# Fitting a Helical Minibinder to a PIN Domain

A protein surface that mixes oily side chains with charged and polar ones poses a chemical problem: a binder has to shield the oily parts from water without stranding the polar groups beside them. The target here, a PIN domain nuclease from a Bacteroidota toxin-antitoxin system, presents such a surface.

Target sequence: MADYLLDTHTLIWMQEGNSELSKKIIDIVTDSEQKLFLSVVSLWEISIKLSKERLKLNYTLDEIVDYCIENQIQIIPIKLHHLNLIKLLPFYHKDPFDRMIIAVAYTDNLFLLSKDSKLSLYNVQTIW

Starting binder, 72 residues in three helices: MTLEERFDAVAQEFNDFLTTKGSGYLKSPENFRKAFDFFKEQFGDVVRDAGDEEGLEAAELFMDSLAEYQDQ

Structure prediction before any mutation:
Amino acid sequence: MADYLLDTHTLIWMQEGNSELSKKIIDIVTDSEQKLFLSVVSLWEISIKLSKERLKLNYTLDEIVDYCIENQIQIIPIKLHHLNLIKLLPFYHKDPFDRMIIAVAYTDNLFLLSKDSKLSLYNVQTIW
Amino acid sequence: MTLEERFDAVAQEFNDFLTTKGSGYLKSPENFRKAFDFFKEQFGDVVRDAGDEEGLEAAELFMDSLAEYQDQ
């Protein structure tokens, strides 16, 4: 049993059944023995992009939340100790959502399911 | 309550809103922004009321980053 954190793109691709998901990722996210997590900031990121028309989806944000519940994806709230780590992170990423996701993966000892190769710079465990 | 406990309580309230009470409300992404702006203010209030300089710095850096992102 391992604990996995989804980044925002991975979540969207999972809901869509998108071919961007590798077979390795598909095997992980369909295995009922694996625990899946999402930071709440991914929902924030999606909402901003939808309102600014920078993201176009055939479903709504509440349908994304329902998807998480139906698939036992636990949504992690913002925690002060996550914020304390963010201020110490090197600035390879400036996006606050990415920085929070990195902080959550590090402090909660989660494997980050992400295509972003720059995440290896933070000494967090990534899988793609 | 400690600063961390107060902060975490606000964060959990936001999370509960998103997952239980906000589902129809979240159909509009503008409504998510309004809700998060409200909770963002609550986070700031907790830090300011506690007078914790280290917690204040961390929260301010994160909130400044979010404001910058929203304005783009």

Every structure and every change in binding below comes from computer prediction, not measurement. Each trial makes one or more swaps in the working design, the best binder so far, and is compared with it.

## The faces of helices 1 and 2

Problem 1. What does F32Q, on binder helix 2, do to the starting design?

Solution. It is expected to help, and Q32 enters the working design. The phenylalanine lies against target W44, S47 and L61. Glutamine instead rests on target I48 and hydrogen bonds to S51 and the backbone of S47, so an amide seems to suit this partly polar spot. Binder F14, L18 and E57 also gain contacts, with target I78, W44 and K87 respectively.

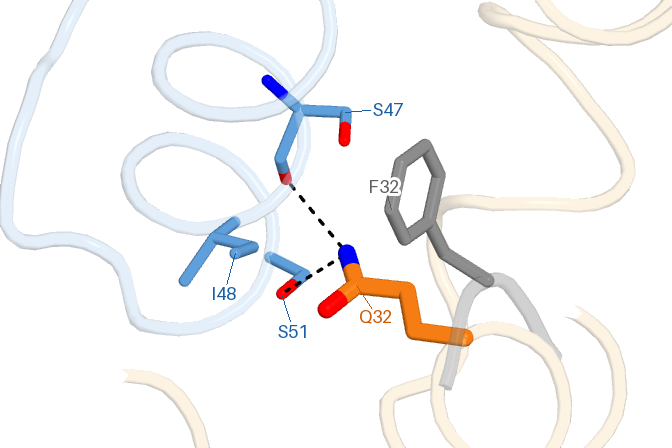
F32Q beside target S47, I48 and S51, with the old binder laid onto the new pose, the old side chain gray, the new one orange and target residues blue. The close-ups each come from a single predicted structure, whose polar contacts are dashed; only those that persist from model to model count as bonds in the text.

Problem 2. How does N15F, an amide-to-ring swap on helix 1, fare?

Solution. Little change is expected, so N15 stays. Both side chains touch target V40 and P77, and the ring also reaches I75. Binder S23 loses its hydrogen bond to target D62, which may offset that gain.

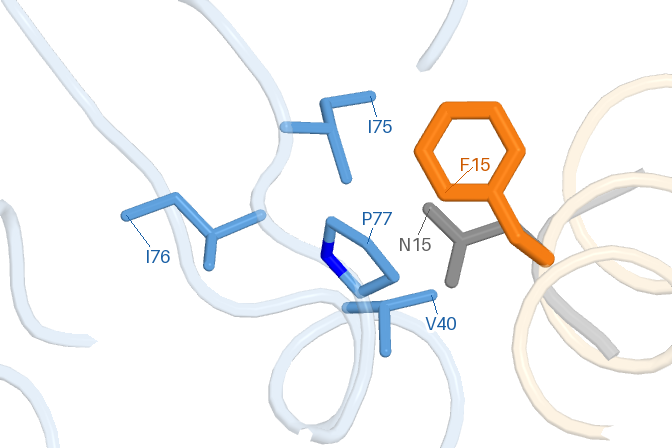
N15F with target V40, I75, I76 and P77.

Problem 3. F7Y adds a hydroxyl to a ring early in helix 1. What follows?

Solution. The swap is expected to hurt and is dropped. Phenylalanine nestles among target I78, K79, L80 and L83, whereas tyrosine keeps only K79 and L80. Binder F43 also leaves target I78, and binder E57 loses its salt bridge to target K87. The hydroxyl probably fits poorly in this largely nonpolar patch.

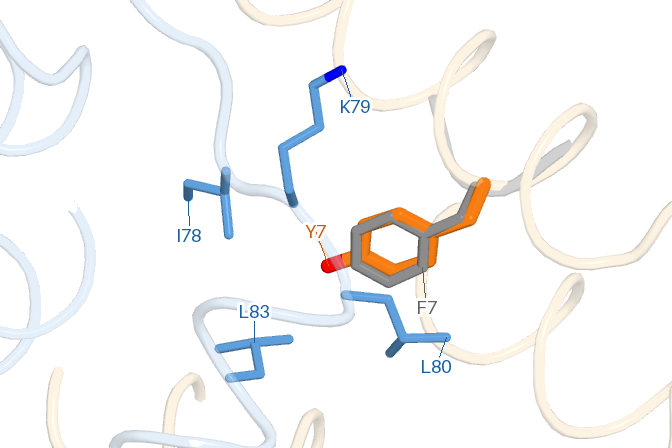
F7Y among target I78, K79, L80 and L83.

Problem 4. Farther along helix 1, what is the effect of S23H?

Solution. Histidine is expected to hurt, and serine remains. S23 touches and hydrogen bonds to target D62. Histidine does the same while adding target L61 and V65, so the contacts do not explain the setback.

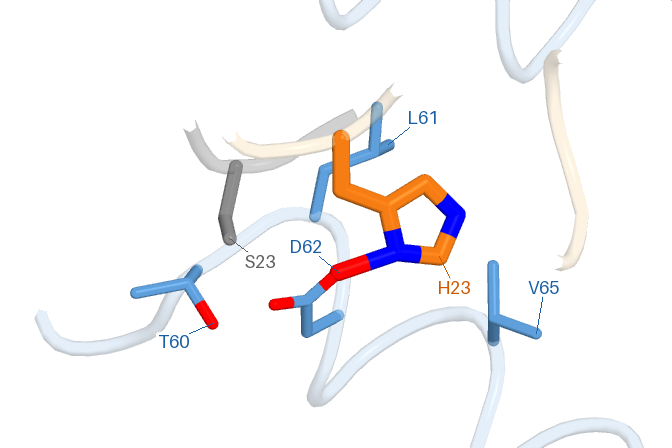
S23H near target T60, L61, D62 and V65.

Problem 5. What happens when F14R places a charge midway along helix 1?

Solution. This is expected to hurt badly, and F14 is retained. The phenylalanine covers target V40, W44 and I78. With arginine the binder cannot be placed reliably, so its new contacts are unknown. A likely cause is the cost of stripping water from a charged group against these hydrophobic residues.

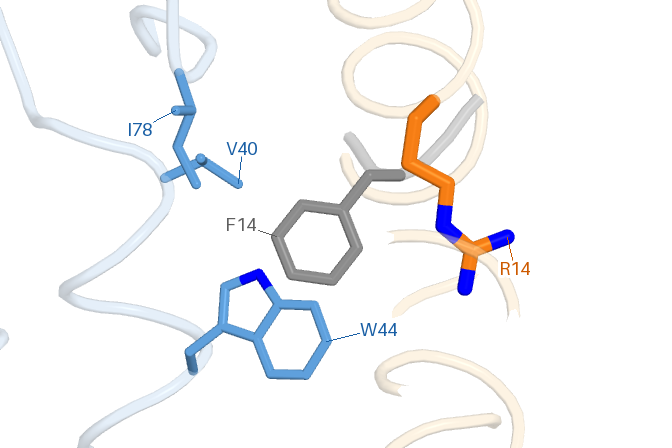
F14R with target V40, W44 and I78.

## Helix 3 and the ends of helix 1

Problem 6. L66N puts an amide of similar size in place of a leucine on helix 3. How does it compare?

Solution. It is expected to hurt greatly and is set aside. Leucine sits on target P96 and F97, while asparagine holds only F97. Contacts come and go elsewhere, with binder L18 losing target W44 and binder F62 gaining it. Proline and phenylalanine rings offer an amide no good hydrogen-bond partner, which may explain the penalty.

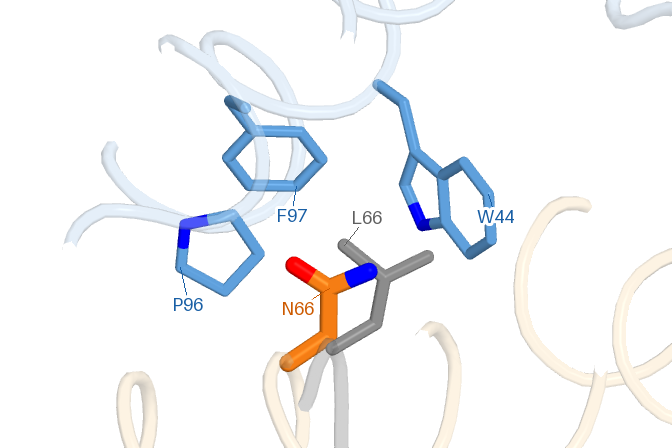
L66N beside target W44, P96 and F97.

Problem 7. What comes of F7M, which trades a helix 1 ring for a flexible chain?

Solution. Methionine is expected to hurt severely, so F7 stays. Of the target patch formed by I78, K79, L80 and L83, only L80 remains in contact. Being hydrophobic is apparently not enough, and the broad, flat ring may be needed to span the patch.

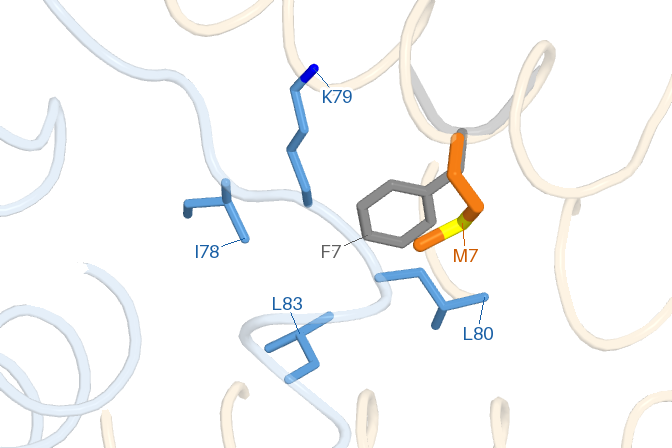
F7M among target I78, K79, L80 and L83.

Problem 8. How do L3K on helix 1 and L66Q on helix 3 perform together?

Solution. The pair is expected to hurt a great deal, and neither is kept. Lysine touches target L80 just as L3 does. Glutamine preserves the leucine's contacts with target P96 and F97 and adds a hydrogen bond to W44, but binder E57 loses its salt bridge to target K87. Both swaps bring polar groups to nonpolar surface, a plausible cost that cannot be assigned to either alone.

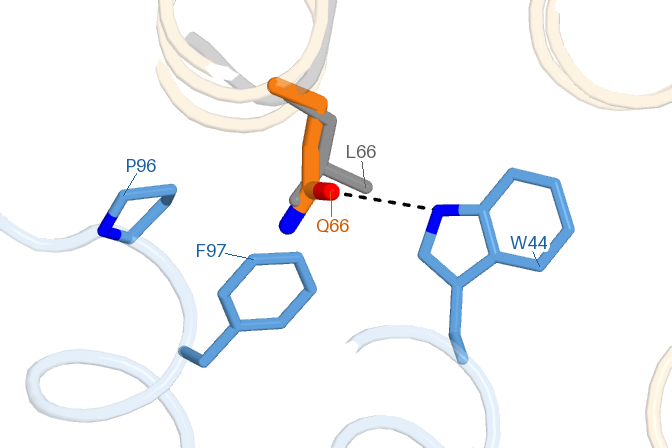
L66Q beside target W44, P96 and F97.

Problem 9. At the end of helix 1, what does K27H do?

Solution. It is expected to be neutral, leaving K27 in place. Either side chain merely grazes target S51, which suggests that this position contributes little.

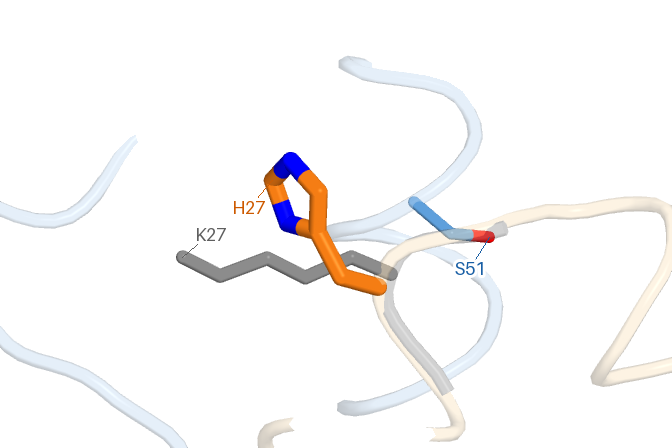
K27H near target S51.

Problem 10. M63F replaces a flexible chain on helix 3 with a ring. What results?

Solution. The ring is expected to help, and F63 joins the working design. Methionine makes no lasting target contact, and phenylalanine only brushes target I78. Elsewhere, binder Q32 shifts a hydrogen bond from target S51 to S47, and binder S23 loses its bond to target D62. The ring might firm up nearby packing, but these contacts give no clear explanation.

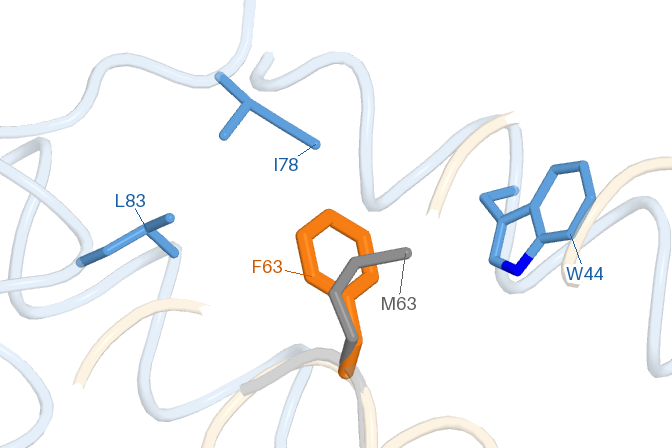
M63F with target W44, I78 and L83.

## Helix 1 and the rim of the interface

Problem 11. What do the neighbouring helix 1 swaps L18F and T19I do?

Solution. No real difference is expected, and neither is carried forward. L18 touches target W44, and phenylalanine extends this to V40 and L43. Binder position 19 meets target V65 either way. Binder S23 gains hydrogen bonds to target D62 while Q32 gives one up at target S47, so gains and losses may cancel.

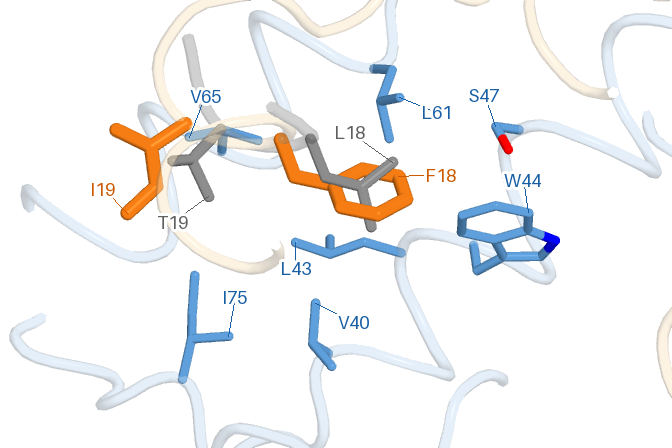
L18F and T19I with target residues including V40, L43, W44 and V65.

Problem 12. With F63 now present, how does F7Y on helix 1 fare?

Solution. Here it is expected to hurt badly, and F7 is kept. Tyrosine holds target K79, L80 and L83 but loses I78, as does binder F43. Both tyrosine trials share these losses at I78, suggesting that the hydroxyl disturbs packing around it.

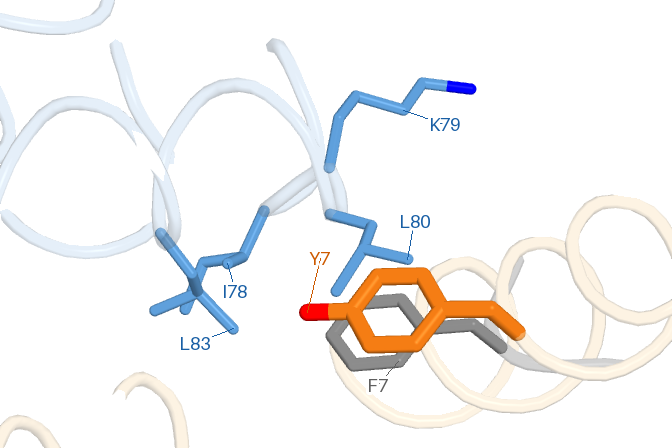
F7Y beside target I78, K79, L80 and L83.

Problem 13. What is the joint effect of K27G on helix 1 and Q72S at the binder's tail?

Solution. Predicted binding stays about level, so the working design stands. Glycine, like lysine, only skims target S51. Q72 lightly touches target K52 and R54, whereas serine makes a backbone hydrogen bond to R54. Such a bond at a chain end, probably mobile and exposed to water, may be worth little.

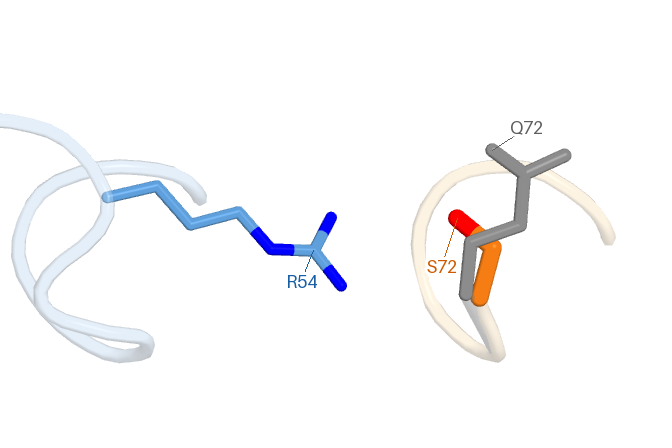
Q72S near target R54.

Problem 14. E57H removes a negative charge from helix 3. What follows?

Solution. The swap is expected neither to help nor to hurt, and E57 stays. Glutamate forms a salt bridge with target K87, while histidine finds no consistent partner. The bridge seems dispensable, perhaps because water satisfies these charges nearly as well.

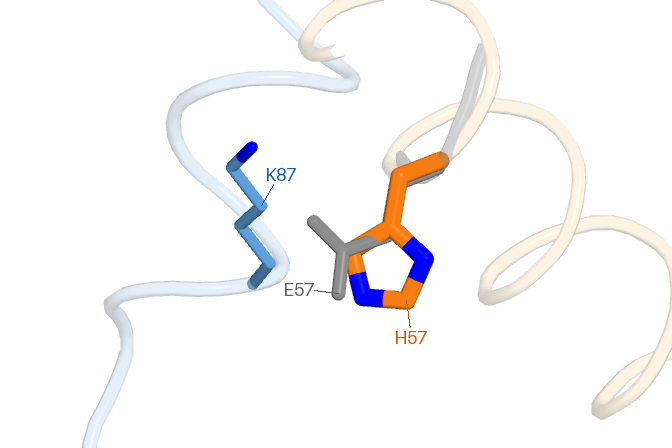
E57H near target K87.

## Around the target's W44 and P96

Problem 15. How do L18I on helix 1 and L66V on helix 3 fare in combination?

Solution. Together they are expected to help, and both enter the working design. Where L18 touches only target W44, isoleucine also reaches V40 and L43. Valine keeps the contacts of L66 with target P96 and F97 and adds W44. These nonpolar side chains branch close to the backbone and may fit more snugly around the tryptophan, though neither can be credited alone.

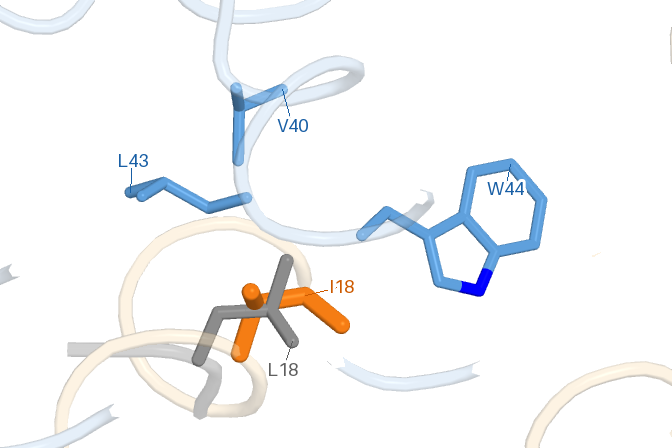
L18I with target V40, L43 and W44.

Problem 16. What happens when I18A shortens that helix 1 side chain to a methyl group?

Solution. Alanine is expected to hurt, so I18 remains. Isoleucine presses against target V40, L43 and W44, while alanine has only faint contact with target V40, W44 and L61. The lost nonpolar bulk probably outweighs gains elsewhere, such as a hydrogen bond from binder N15 to the backbone of target I75.

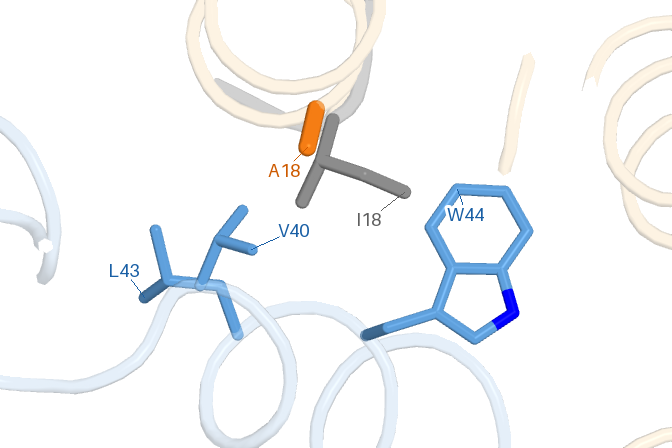
I18A with target V40, L43 and W44.

Problem 17. S65T adds a methyl group on helix 3. What does it do?

Solution. Essentially no change is expected, and S65 is retained. Serine and threonine both lean on target P96, and the extra methyl finds no new partner.

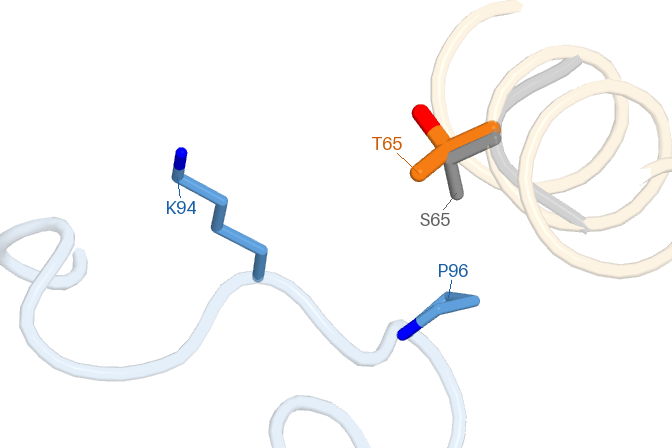
S65T beside target K94 and P96.

Problem 18. What comes of pairing F14M on helix 1 with D49S on helix 2?

Solution. The combination is expected to hurt and is not adopted. Methionine keeps target W44 and I78 but lacks the ring's contact with V40, and binder Q32 loses a hydrogen bond to target S47. Binder position 49 has no regular target contact before or after. F14M is therefore the likelier cause, although the trial does not separate the swaps.

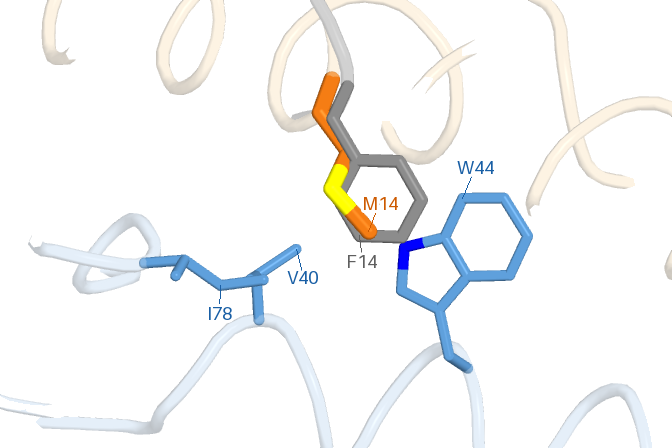
F14M with target V40, W44 and I78.

Problem 19. Late in helix 1, what is the effect of L26S?

Solution. Serine is expected to hurt, so L26 stays. Both side chains lie only loosely against target S47 and S51, leaving the direct contacts uninformative. Nearby, binder S23 loses its hydrogen bond to target D62, and binder P29 and Q32 lose packing against target K52 and S51 respectively. Leucine may support the junction of helices 1 and 2.

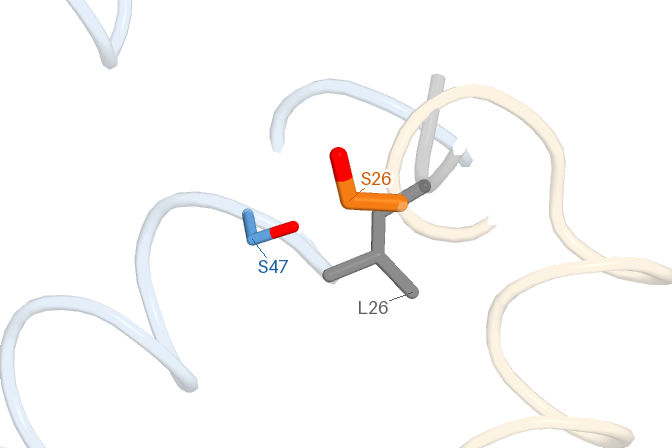
L26S near target S47.

## The whole interface

The best design overall comes from trial 15 and carries L18I, F32Q, M63F and L66V. It is predicted to bind far better than the start, and its interface is modelled with confidence.

Final sequence: MTLEERFDAVAQEFNDFITTKGSGYLKSPENQRKAFDFFKEQFGDVVRDAGDEEGLEAAELFFDSVAEYQDQ

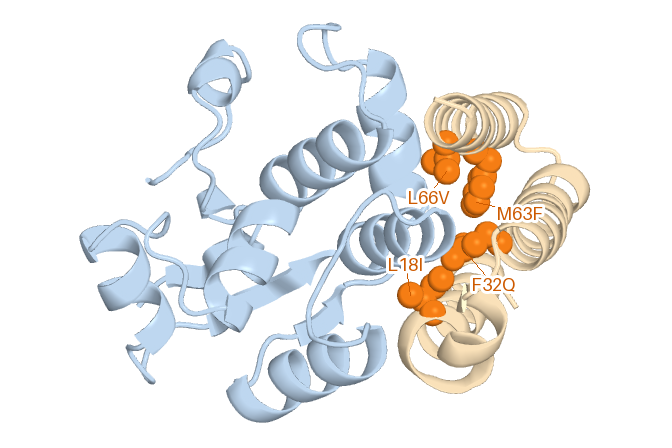
The final complex, with the target pale blue, the binder pale orange and side chains that differ from the start as orange spheres.

For this target, the predictions favor a closely fitted nonpolar centre around its W44. On the binder, that means phenylalanine at 14 to span target V40, W44 and I78, a hydrophobic side chain larger than alanine at 18, and an aliphatic one at 66 against target P96 and F97. Isoleucine at 18 with valine at 66 is the best pairing tried. Binder position 7 does best with phenylalanine across target I78, K79, L80 and L83, and phenylalanine is also preferred to methionine at binder position 63. Binder F36, F62 and Y69 add aromatic contacts, though no trial tests them.

Toward the edge, the predictions favor glutamine at binder position 32, hydrogen bonding to target S47, along with serine over histidine at 23 and leucine over serine at 26. Binder positions 15, 27, 57, 65 and 72 tolerate the swaps tried. The choices to avoid are arginine at 14, a polar amide at 66, tyrosine or methionine at 7, and too little bulk at 18.